Student: The target is a cyclophilin-like domain-containing protein from Bacteroides, and the binder is a 94-residue minibinder.
Target sequence: MAEKQDIPMNQFQIVTDADYVYVEKGNSQGKITAEDLMEQMGLFRKTFTIPAGGQFELPFDSGLITVQNYSQNHDKSVAILYANGRGNVIVSAGTISFFSDVEDKICVINTGDKTKYIIKNRTAKDRAVKVTFIQ
Starting binder sequence: GRRPGVTYDVEVVGEPLIRHMSDTDRYEVDLGVVVTERDPQGREPLIERRFSVAEVLPGGVTWATKAEAEAYAASLSAAEKQRLAEAWLRLEYN

Backbone model:
């Protein structure tokens, strides 16, 4: 492909969805995924499936978290997570455990001070969850 | 508690967790618990907590390696875990 000519910003479409965000820093131009930009701003939100016995690393070591377990009665929970693996559960749900690694539940834990939390599927089936985590 | 007639019970739940302490490069063993708050009206809310055995063991025991912490955690019987949890409960809710 031939080298592309720059498009002036006043010719860009205004969109409501994007895979990437254009960024500039000094004389450098680049792009960042929308997901990565949100995480740099302290916001993580994702719907995904955790395989039976599997886990997923969350991007923060602390903050406000909401977990919804679509696979089990759409259970939804809300908690404050501290960087030391402790915290407070604001809204509990029977299928979700915070701070403890419990058989037959979706578990939200960390294993080191100031380490990222994980969400772990201790159940025998794949579970679809929606997580919102704000640092 | 602060309320008259309220008592607390504790149950150990889940597996012990090994926690790395980044500032000392040592390891702690944590136990997960559920605390039941019992009041005269018969409501029994469940409170999820996690504590380090270092909070209740003499000398504040920690381990230099993950393997040593794992060996300690594996050595705990259900009765030993319960005794540790009850000791923690007394400190937290005394």
């Amino acid at each position: 492909m031939a080298e592309k000519q720059d498009i002036p910003m006043n010719q860009f479409q205004i969109v409501t969805d994007a895979d990437y965000v254009y960024v500039e820093k000094g004389n450098s131009q680049g792009k960042i995924t929308a997901e990565d930009l949100m995480e740099q701003m302290g916001l993580f939100r994702k719907t995904f499936t955790i395989p039976a016995g599997g886990q997923f690393e969350l991007p923060f070591d602390s903050g406000l978290i909401t977990v919804q377990n679509y696979s089990q009665n759409h259970d939804k929970s809300v908690a404050i997570l501290y960087a030391n693996g402790r915290g407070n559960v604001i809204v509990s749900a029977g299928t979700i455990s915070f701070f403890s690694d419990v058989e037959d539940k979706i578990c939200v834990i960390n294993t080191g001070d100031k380490t990222k939390y994980i969400i772990k599927n201790r159940t025998a089936k794949d579970r679809a969850v929606k997580v919102t985590f704000i640092q | 508690g602060r309320r008259p007639g309220v008592t607390y019970d504790v149950e150990v739940v889940g597996e012990p967790l090994i926690r790395h302490m980044s500032d000392t490069d040592r390891y702690e063993v944590d136990l997960g618990v559920v605390v039941t708050e019992r009041d005269p009206q018969g409501r029994e809310p469940l409170i999820e907590r996690r504590f380090s055995v270092a909070e209740v063991l003499p000398g504040g025991v920690t381990w230099a390696t993950k393997a040593e912490a794992e060996a300690y955690a594996a050595s705990l019987s259900a009765a030993e875990k319960q005794r540790l949890a009850e000791a923690w409960l007394r400190l937290e809710y005394n």

Tutor: Everything we discuss is computed: the structures are modelled, and each gain or loss reflects how a structure prediction model scores the interface, not a laboratory assay.

Student: Take Gly32Val with Arg50His first. Binder Gly32, on strand 3, only comes near the target's Ser100. Binder Arg50, on strand 4, packs against target Gly85 and Phe99, its backbone hydrogen-bonds to Arg86, and its side chain hydrogen-bonds to the backbone of Phe99 and Asn110. What happens?

Tutor: A large predicted loss, so the starting design remains the best design so far. The model no longer settles on a trustworthy placement of the binder. Valine adds nonpolar bulk beside a polar serine, which may not suit that spot, but the two substitutions came together and their effects can't be separated.

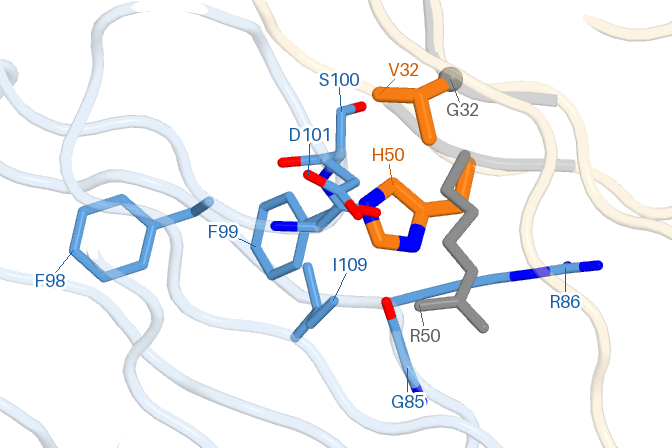
Gly32Val and Arg50His laid onto the earlier design's pose, near target residues including Phe99, Ser100 and Asn-free strand neighbours Gly85 and Arg86, with old side chains gray, new ones orange and the target's blue. Throughout, dashed lines are the polar contacts of just the one model drawn; the text goes by what most predictions agree on, which may be fewer bonds.

Student: Next, Ser22Ile with Ser52Leu. Binder Ser22 is in a loop near the target's Asp113 and Lys114, and binder Ser52 is on strand 4 near the target's Arg86. Neither does much more than brush its neighbours.

Tutor: This design also takes a large predicted loss and is not carried forward. Again there is no reliable pose to read contacts from. Both substitutions swap a small polar side chain for a large greasy one beside charged target residues, a plausible mismatch, though the pair doesn't show which one matters more.

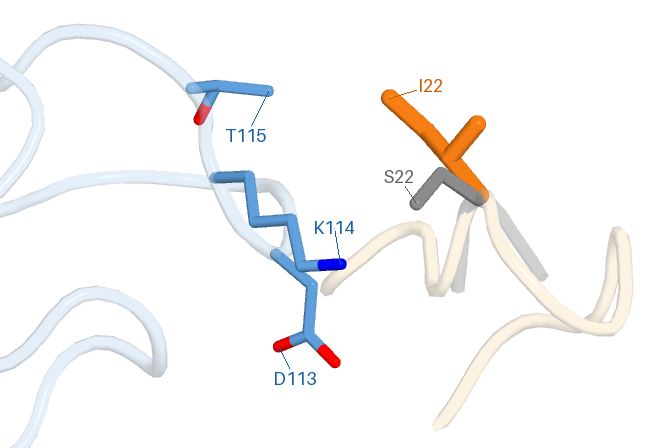
Ser22Ile laid onto the earlier design's pose, with the target's Asp113, Lys114 and Thr115.

Student: Now Glu15Val with Leu17Ile. Binder Glu15, in a loop, pairs backbone to backbone with the target's Asp101. Binder Leu17, on strand 2, packs against the target's Ile109.

Tutor: Here the model shows a large predicted gain, and this becomes the best design so far. Val15 keeps the backbone pairing and now packs on target Asp101 as well. Ile17 touches target Ser100, Asp101, Ile109 and Thr111. Removing a negative charge next to Asp101 probably helps, but the gain belongs to the pair.

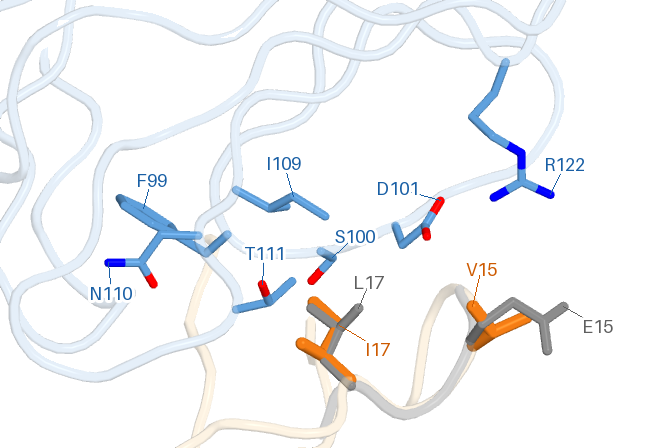
Glu15Val and Leu17Ile beside target residues including Ser100, Asp101, Ile109 and Thr111.

Student: On that design, what about Ile18Asn with Asp23Ala? Binder Ile18, on strand 2, lies near the target's Thr111 without real packing. Binder Asp23, in a loop, forms a salt bridge with the target's Lys114.

Tutor: A large predicted loss; the valine and isoleucine design stays in front. The modelled complex becomes unreliable. Alanine has no charge with which to keep the salt bridge, which may contribute, but Ile18Asn could be responsible too.

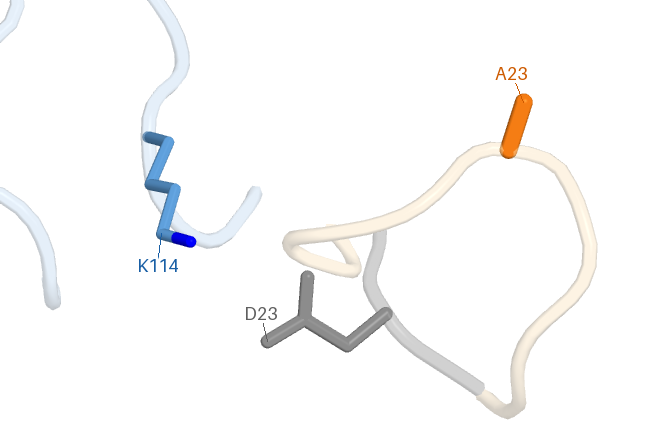
Asp23Ala laid onto the earlier design's pose, with the target's Lys114.

Student: Then a single substitution, Gly32Ser. The glycine on binder strand 3 still only comes near target Ser100.

Tutor: The prediction is a loss, plain but not large, and Gly32 is kept. Ser32 actually hydrogen-bonds to target Ser100 and packs on it, so the local contacts look richer than before. They don't explain the result.

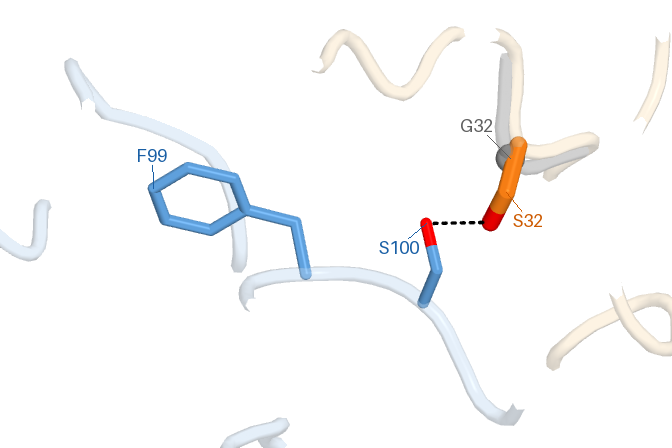
Gly32Ser beside the target's Phe99 and Ser100.

Student: How about Ile18Asp with Arg50Glu? Binder Ile18 is near target Thr111. Arg50 has the contacts it had at the start: packing on target Gly85 and Phe99, a backbone hydrogen bond to Arg86, and side-chain hydrogen bonds to the backbone of Phe99 and Asn110.

Tutor: That gives a large predicted loss, and neither substitution is carried forward. No dependable pose comes out. Each one puts a negative charge where there was none, which may be what this surface tolerates poorly, but the design can't tell us which position is to blame.

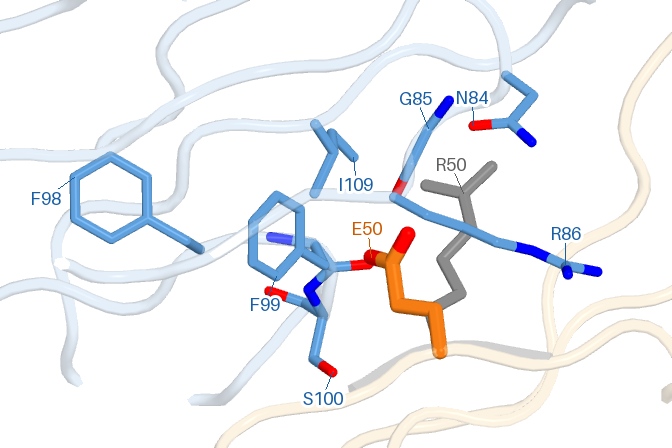
Arg50Glu laid onto the earlier design's pose, with target residues including Gly85, Arg86, Phe99 and Ser100.

Student: So test position 50 alone, with Arg50Asp. The same arginine contacts to target Gly85, Arg86, Phe99 and Asn110 are at stake.

Tutor: Another large predicted loss, and the best design so far is unchanged. The model again fails to place the binder with confidence. This time a single substitution is enough to do it: an acidic side chain at 50 is predicted to be harmful, perhaps because it reverses the charge there.

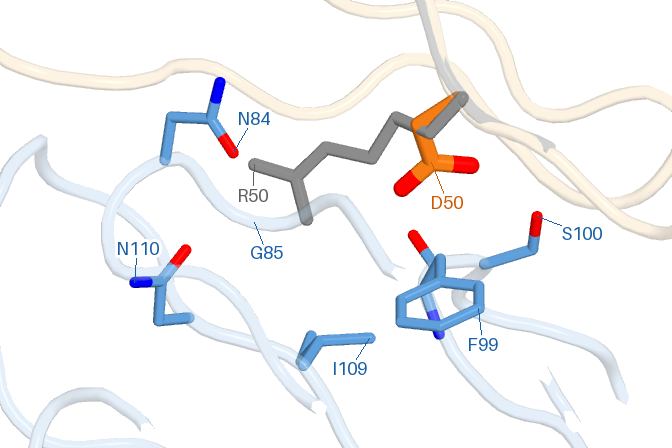
Arg50Asp laid onto the earlier design's pose, with target residues including Gly85, Phe99, Ser100 and Asn110.

Student: Consider Ile17Gly with Glu48Gln. Binder Ile17 packs on target Ser100, Asp101, Ile109 and Thr111. Binder Glu48, on strand 4, packs on target Val89, and its side chain hydrogen-bonds to the backbone of Phe98.

Tutor: The outcome is a large predicted loss, so both original residues stay. Gly17 has no steady contact with the target, while Gln48 keeps both of its predecessor's contacts. Elsewhere, binder Arg19 loses a salt bridge with target Asp113 and Arg50 loses its backbone bond to Arg86, despite new hydrogen bonds from Arg19 and Ser22. The missing nonpolar packing at 17 is a likely factor, but the glutamine isn't cleared by this pair.

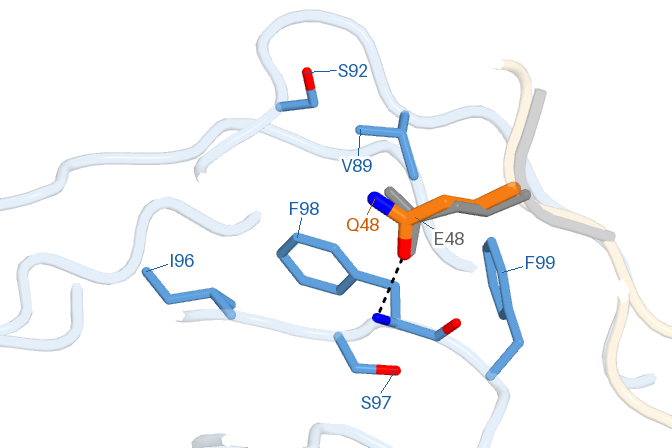
Glu48Gln beside target residues including Val89, Ser97 and Phe98.

Student: Back to position 50, with Arg50Ala. Alanine is much shorter than arginine, and the contacts to target Gly85, Arg86, Phe99 and Asn110 are in play once more.

Tutor: It is a predicted gain, of plain size, and Ala50 joins the best design so far. The backbone bond to target Arg86 survives, and Ala50 packs on Arg86 and Phe99. Binder Arg19 gives up its salt bridge with Asp113, but its side chain now hydrogen-bonds to the backbone of Asn84 and Asn110. One inference is that alanine removes a positive charge near target Arg86 without introducing a negative one.

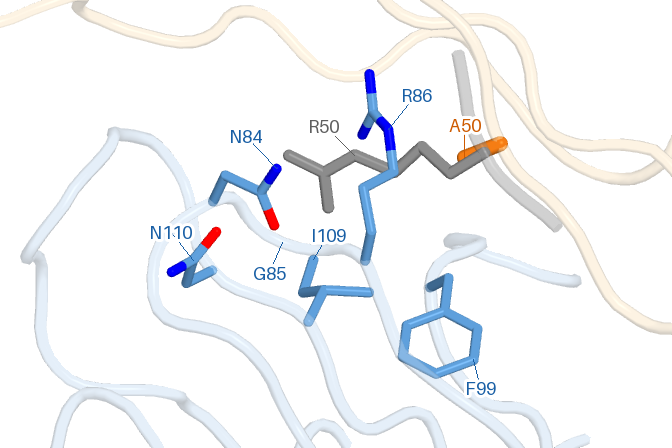
Arg50Ala beside target residues including Arg86, Phe99 and Asn110.

Student: With Ala50 in place, try Arg49Tyr with Glu55Val. Binder Arg49, on strand 4, is near target Gly87, Asn88 and Ser100. Binder Glu55, in a loop, is near target Arg86.

Tutor: The model predicts a large loss, and the design is dropped. Neither new residue holds a steady contact. The damage also spreads: binder Met21 no longer packs on target Asp113, and Glu48 loses both Val89 and Phe98. Valine can't offer Arg86 a negative charge, which may matter, but the two substitutions remain entangled.

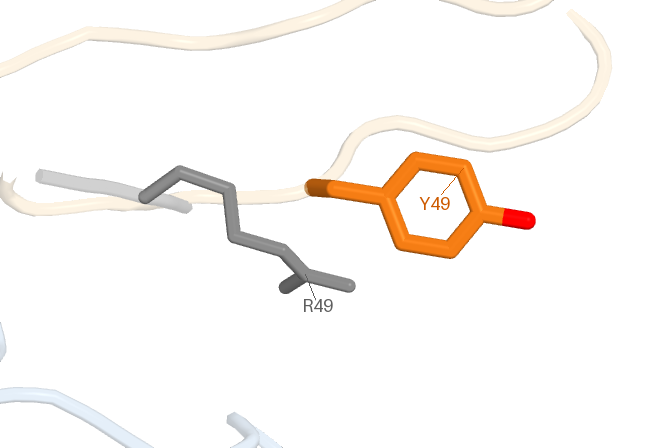
Arg49Tyr, with the old binder laid onto the new pose and no target residue close enough to draw.

Student: Gly32Ser comes back, this time with Pro45Lys. Binder Gly32 is still just near target Ser100, and Pro45, on strand 4, has no steady contact with the target.

Tutor: This time there is a plain predicted gain, and both substitutions enter the best design so far. The side chain of Ser32 hydrogen-bonds to the backbone of target Phe99 and packs on Ser100. Lys45 still touches nothing steadily. Binder Arg19 swaps its bond to the backbone of Asn110 for one to that of Gly112, and Ala50 no longer packs on Phe99. Serine 32 alone was a predicted loss when residue 50 was arginine, so its value may depend on its surroundings; Lys45 could also be contributing.

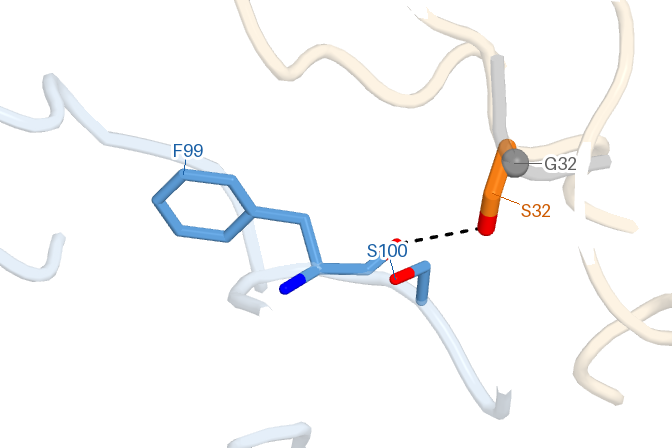
Gly32Ser beside the target's Phe99 and Ser100.

Student: What about Ile18Thr with Arg19Glu? Binder Ile18 is near target Thr111. Arg19, next to it on strand 2, hydrogen-bonds through its side chain to the backbone of target Asn84 and Gly112 and also to Asn110, and packs on Asn84, Thr111 and Gly112, even though target Arg86 is close by with the same charge.

Tutor: A large predicted loss follows, and Arg19 stays. The model can't commit to a binding pose. Glutamate is shorter and oppositely charged, so it probably can't replace that network, though Ile18Thr changed at the same time.

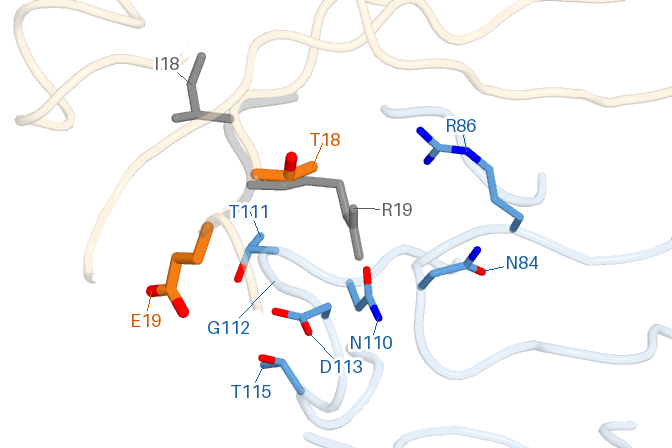
Ile18Thr and Arg19Glu laid onto the earlier design's pose, with target residues including Asn84, Asn110, Thr111 and Gly112.

Student: Next is Ile17Met with Asp23Asn. Binder Ile17 packs on target Ser100, Asp101 and Ile109. Asp23 now lies near target Asp113, two negative charges close together.

Tutor: Even so, the predicted loss is large, and neither is adopted. Met17 keeps all three partners and adds Phe99, while Asn23 merely sits near Asp113. Farther off, binder Val13 loses its packing on target Val102 and Arg19 loses Gly112. The contacts at the two substituted positions don't account for so big a drop.

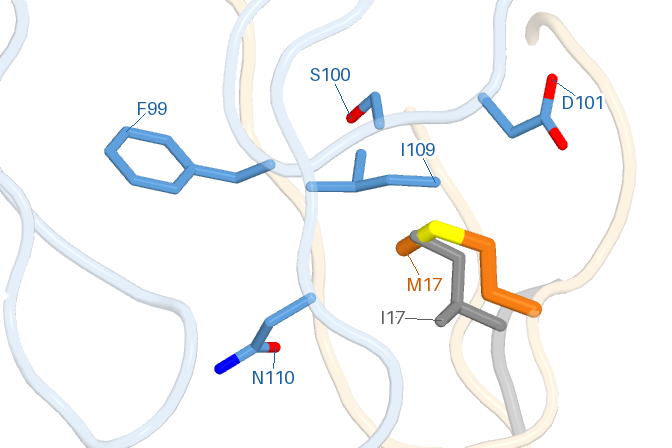
Ile17Met beside target residues including Phe99, Ser100, Asp101 and Ile109.

Student: Now Ile18Gln with Asp30Tyr. Binder Ile18 is near target Thr111, and Asp30, on strand 3, forms a salt bridge with target Arg86.

Tutor: This is a large predicted loss, and the best design so far keeps Ile18 and Asp30. No convincing pose emerges. Tyrosine lacks the negative charge that pairs with Arg86, a reasonable suspect, but Ile18Gln can't be ruled out.

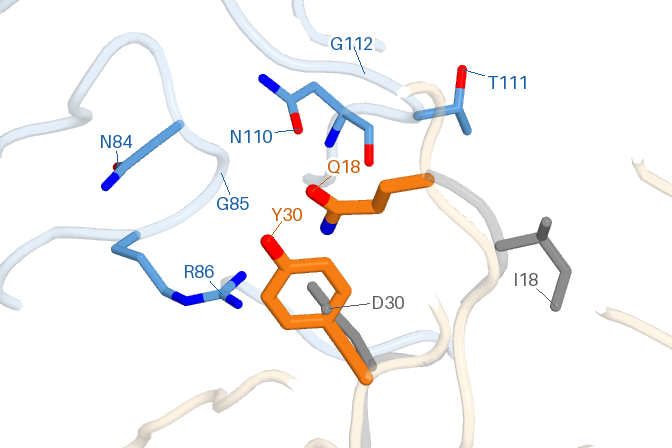
Ile18Gln and Asp30Tyr laid onto the earlier design's pose, with target residues including Arg86, Asn110 and Thr111.

Student: Let me isolate position 48 with Glu48Gly. Binder Glu48 packs on target Val89 and hydrogen-bonds through its side chain to the backbone of Phe98.

Tutor: On its own, this substitution brings a large predicted loss, so the glutamate is retained. The model loses its grip on how the partners fit together. Glycine has no side chain to supply either contact, which is the likely reason.

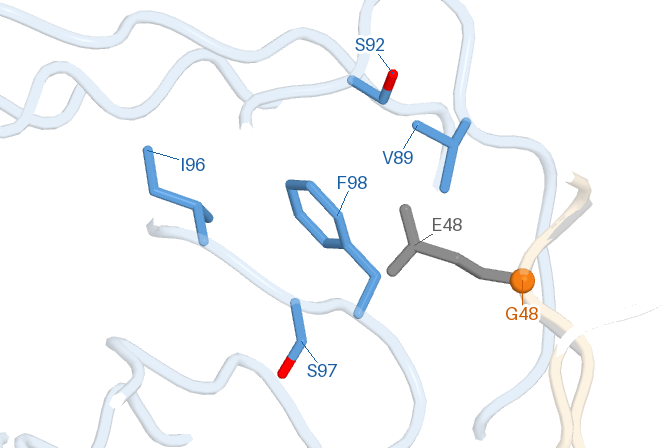
Glu48Gly laid onto the earlier design's pose, with target residues including Val89, Ser97 and Phe98.

Student: And Ser52Gly? Binder Ser52, on strand 4, is near target Arg86 but makes no firm contact.

Tutor: No meaningful predicted change, and Ser52 stays. Gly52 is also merely near Arg86, while binder Glu55 picks up a salt bridge with that same arginine. Ser52 had little contact to lose, which fits the neutral result.

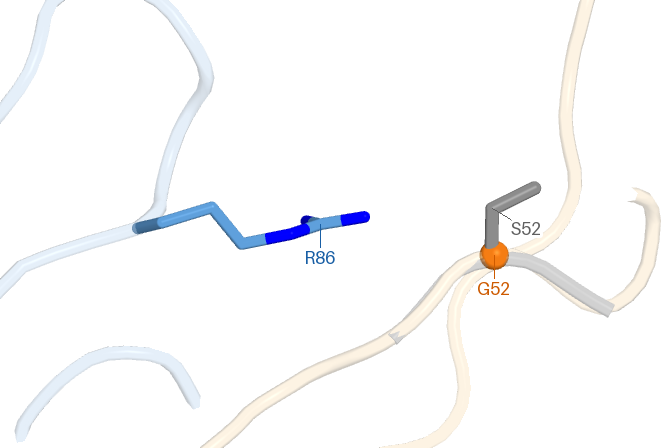
Ser52Gly beside the target's Arg86.

Student: Then Val15Ile with Glu48Leu. Binder Val15 pairs through its backbone with target Asp101 and packs on it. Glu48 has its contacts to target Val89 and Phe98.

Tutor: The design suffers a large predicted loss and is set aside. Its modelled pose can't be trusted. Leucine can pack but can't hydrogen-bond through its side chain, so losing the link to Phe98 may hurt; the extra bulk at 15 is an untested alternative.

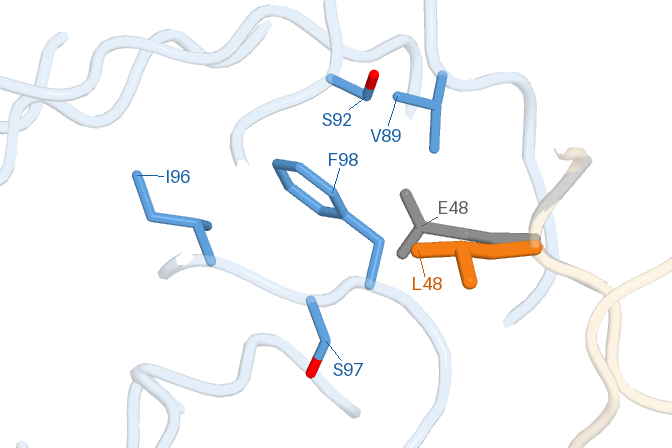
Glu48Leu laid onto the earlier design's pose, with target residues including Val89, Ser97 and Phe98.

Student: A gentler pair is Ile18Val with Glu48Gln. Binder Ile18 is near target Thr111, and Glu48 again touches Val89 and the backbone of Phe98.

Tutor: Gentle or not, the predicted loss is large, and nothing is carried forward. Val18 stays near Thr111, and Gln48 keeps both the packing and the hydrogen bond. The listed contacts are the same, so they don't explain the drop. Glutamine does lack glutamate's negative charge, which may matter, but the pair leaves that open.

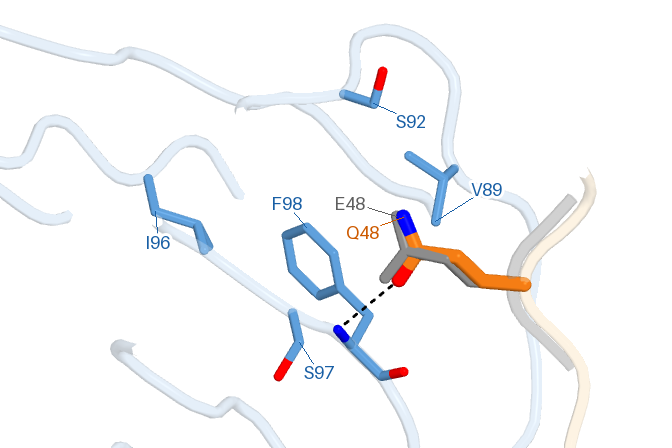
Glu48Gln beside target residues including Val89, Ser97 and Phe98.

Student: Finally for me, Met21Tyr with Phe51Asp. Binder Met21, on strand 2, packs on target Asp113, and Phe51, on strand 4, is near target Arg86.

Tutor: A large predicted loss again, leaving the best design so far as it was. Tyr21 still packs on Asp113, and Asp51 even gains a salt bridge with Arg86. However, binder Arg19 loses its bonds to the backbone of Asn84 and Gly112, gaining only one to that of Asn110. Replacing a large aromatic residue with a charged one may carry a cost that the new salt bridge doesn't repay, but the pair can't confirm it.

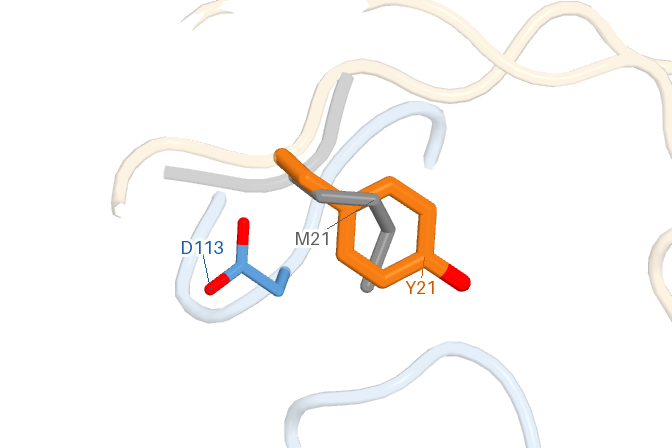
Met21Tyr beside the target's Asp113.

Student: Which design comes out on top, then?

Tutor: The one carrying Glu15Val, Leu17Ile, Gly32Ser, Pro45Lys and Arg50Ala. It shows a large predicted gain over the start, with a confidently modelled interface.
Final binder sequence: GRRPGVTYDVEVVGVPIIRHMSDTDRYEVDLSVVVTERDPQGREKLIERAFSVAEVLPGGVTWATKAEAEAYAASLSAAEKQRLAEAWLRLEYN

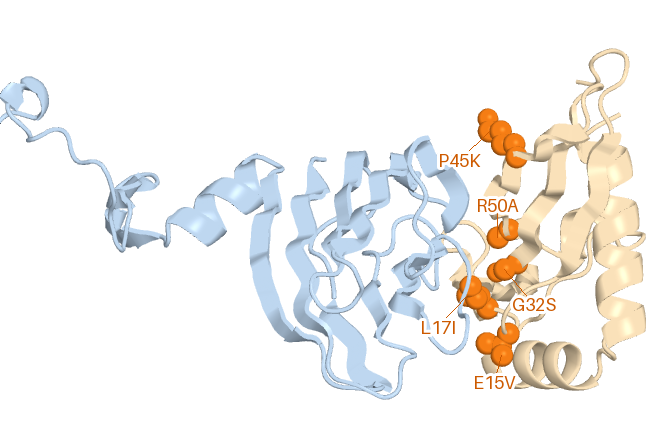
The whole final complex, target pale blue and binder pale orange, with the side chains that differ from the start as orange spheres.

Student: What does this target want from a binder?

Tutor: The predictions favor a compact nonpolar patch at binder Val13, Val15 and Ile17, facing target Val102, Asp101, Ser100 and Ile109. At 17, a branched nonpolar side chain is the safest choice, since the glycine and methionine designs both lose, though each had a partner substitution.

Position 48 calls for glutamate. Glycine alone is costly there, and the designs with glutamine or leucine also fall, though always alongside another change. Position 50 favors small and neutral alanine over arginine, and aspartate is to be avoided; glutamate and histidine appear only in losing pairs. Arg19 is worth keeping for its hydrogen bonds around target Asn84, Asn110 and Gly112, and Asp30 for its salt bridge with Arg86, although each was tested only in a pair.

Serine at 32 depends on context: a loss alone in one design, part of a gain in another. Position 52 accepts glycine, while leucine there appears only in a losing pair. Every design that changes Ile18 loses, always with a partner, so leaving it alone is the cautious choice. Above all, a new contact in the model is no guarantee of a better design: several losing designs gained contacts or kept the ones they had.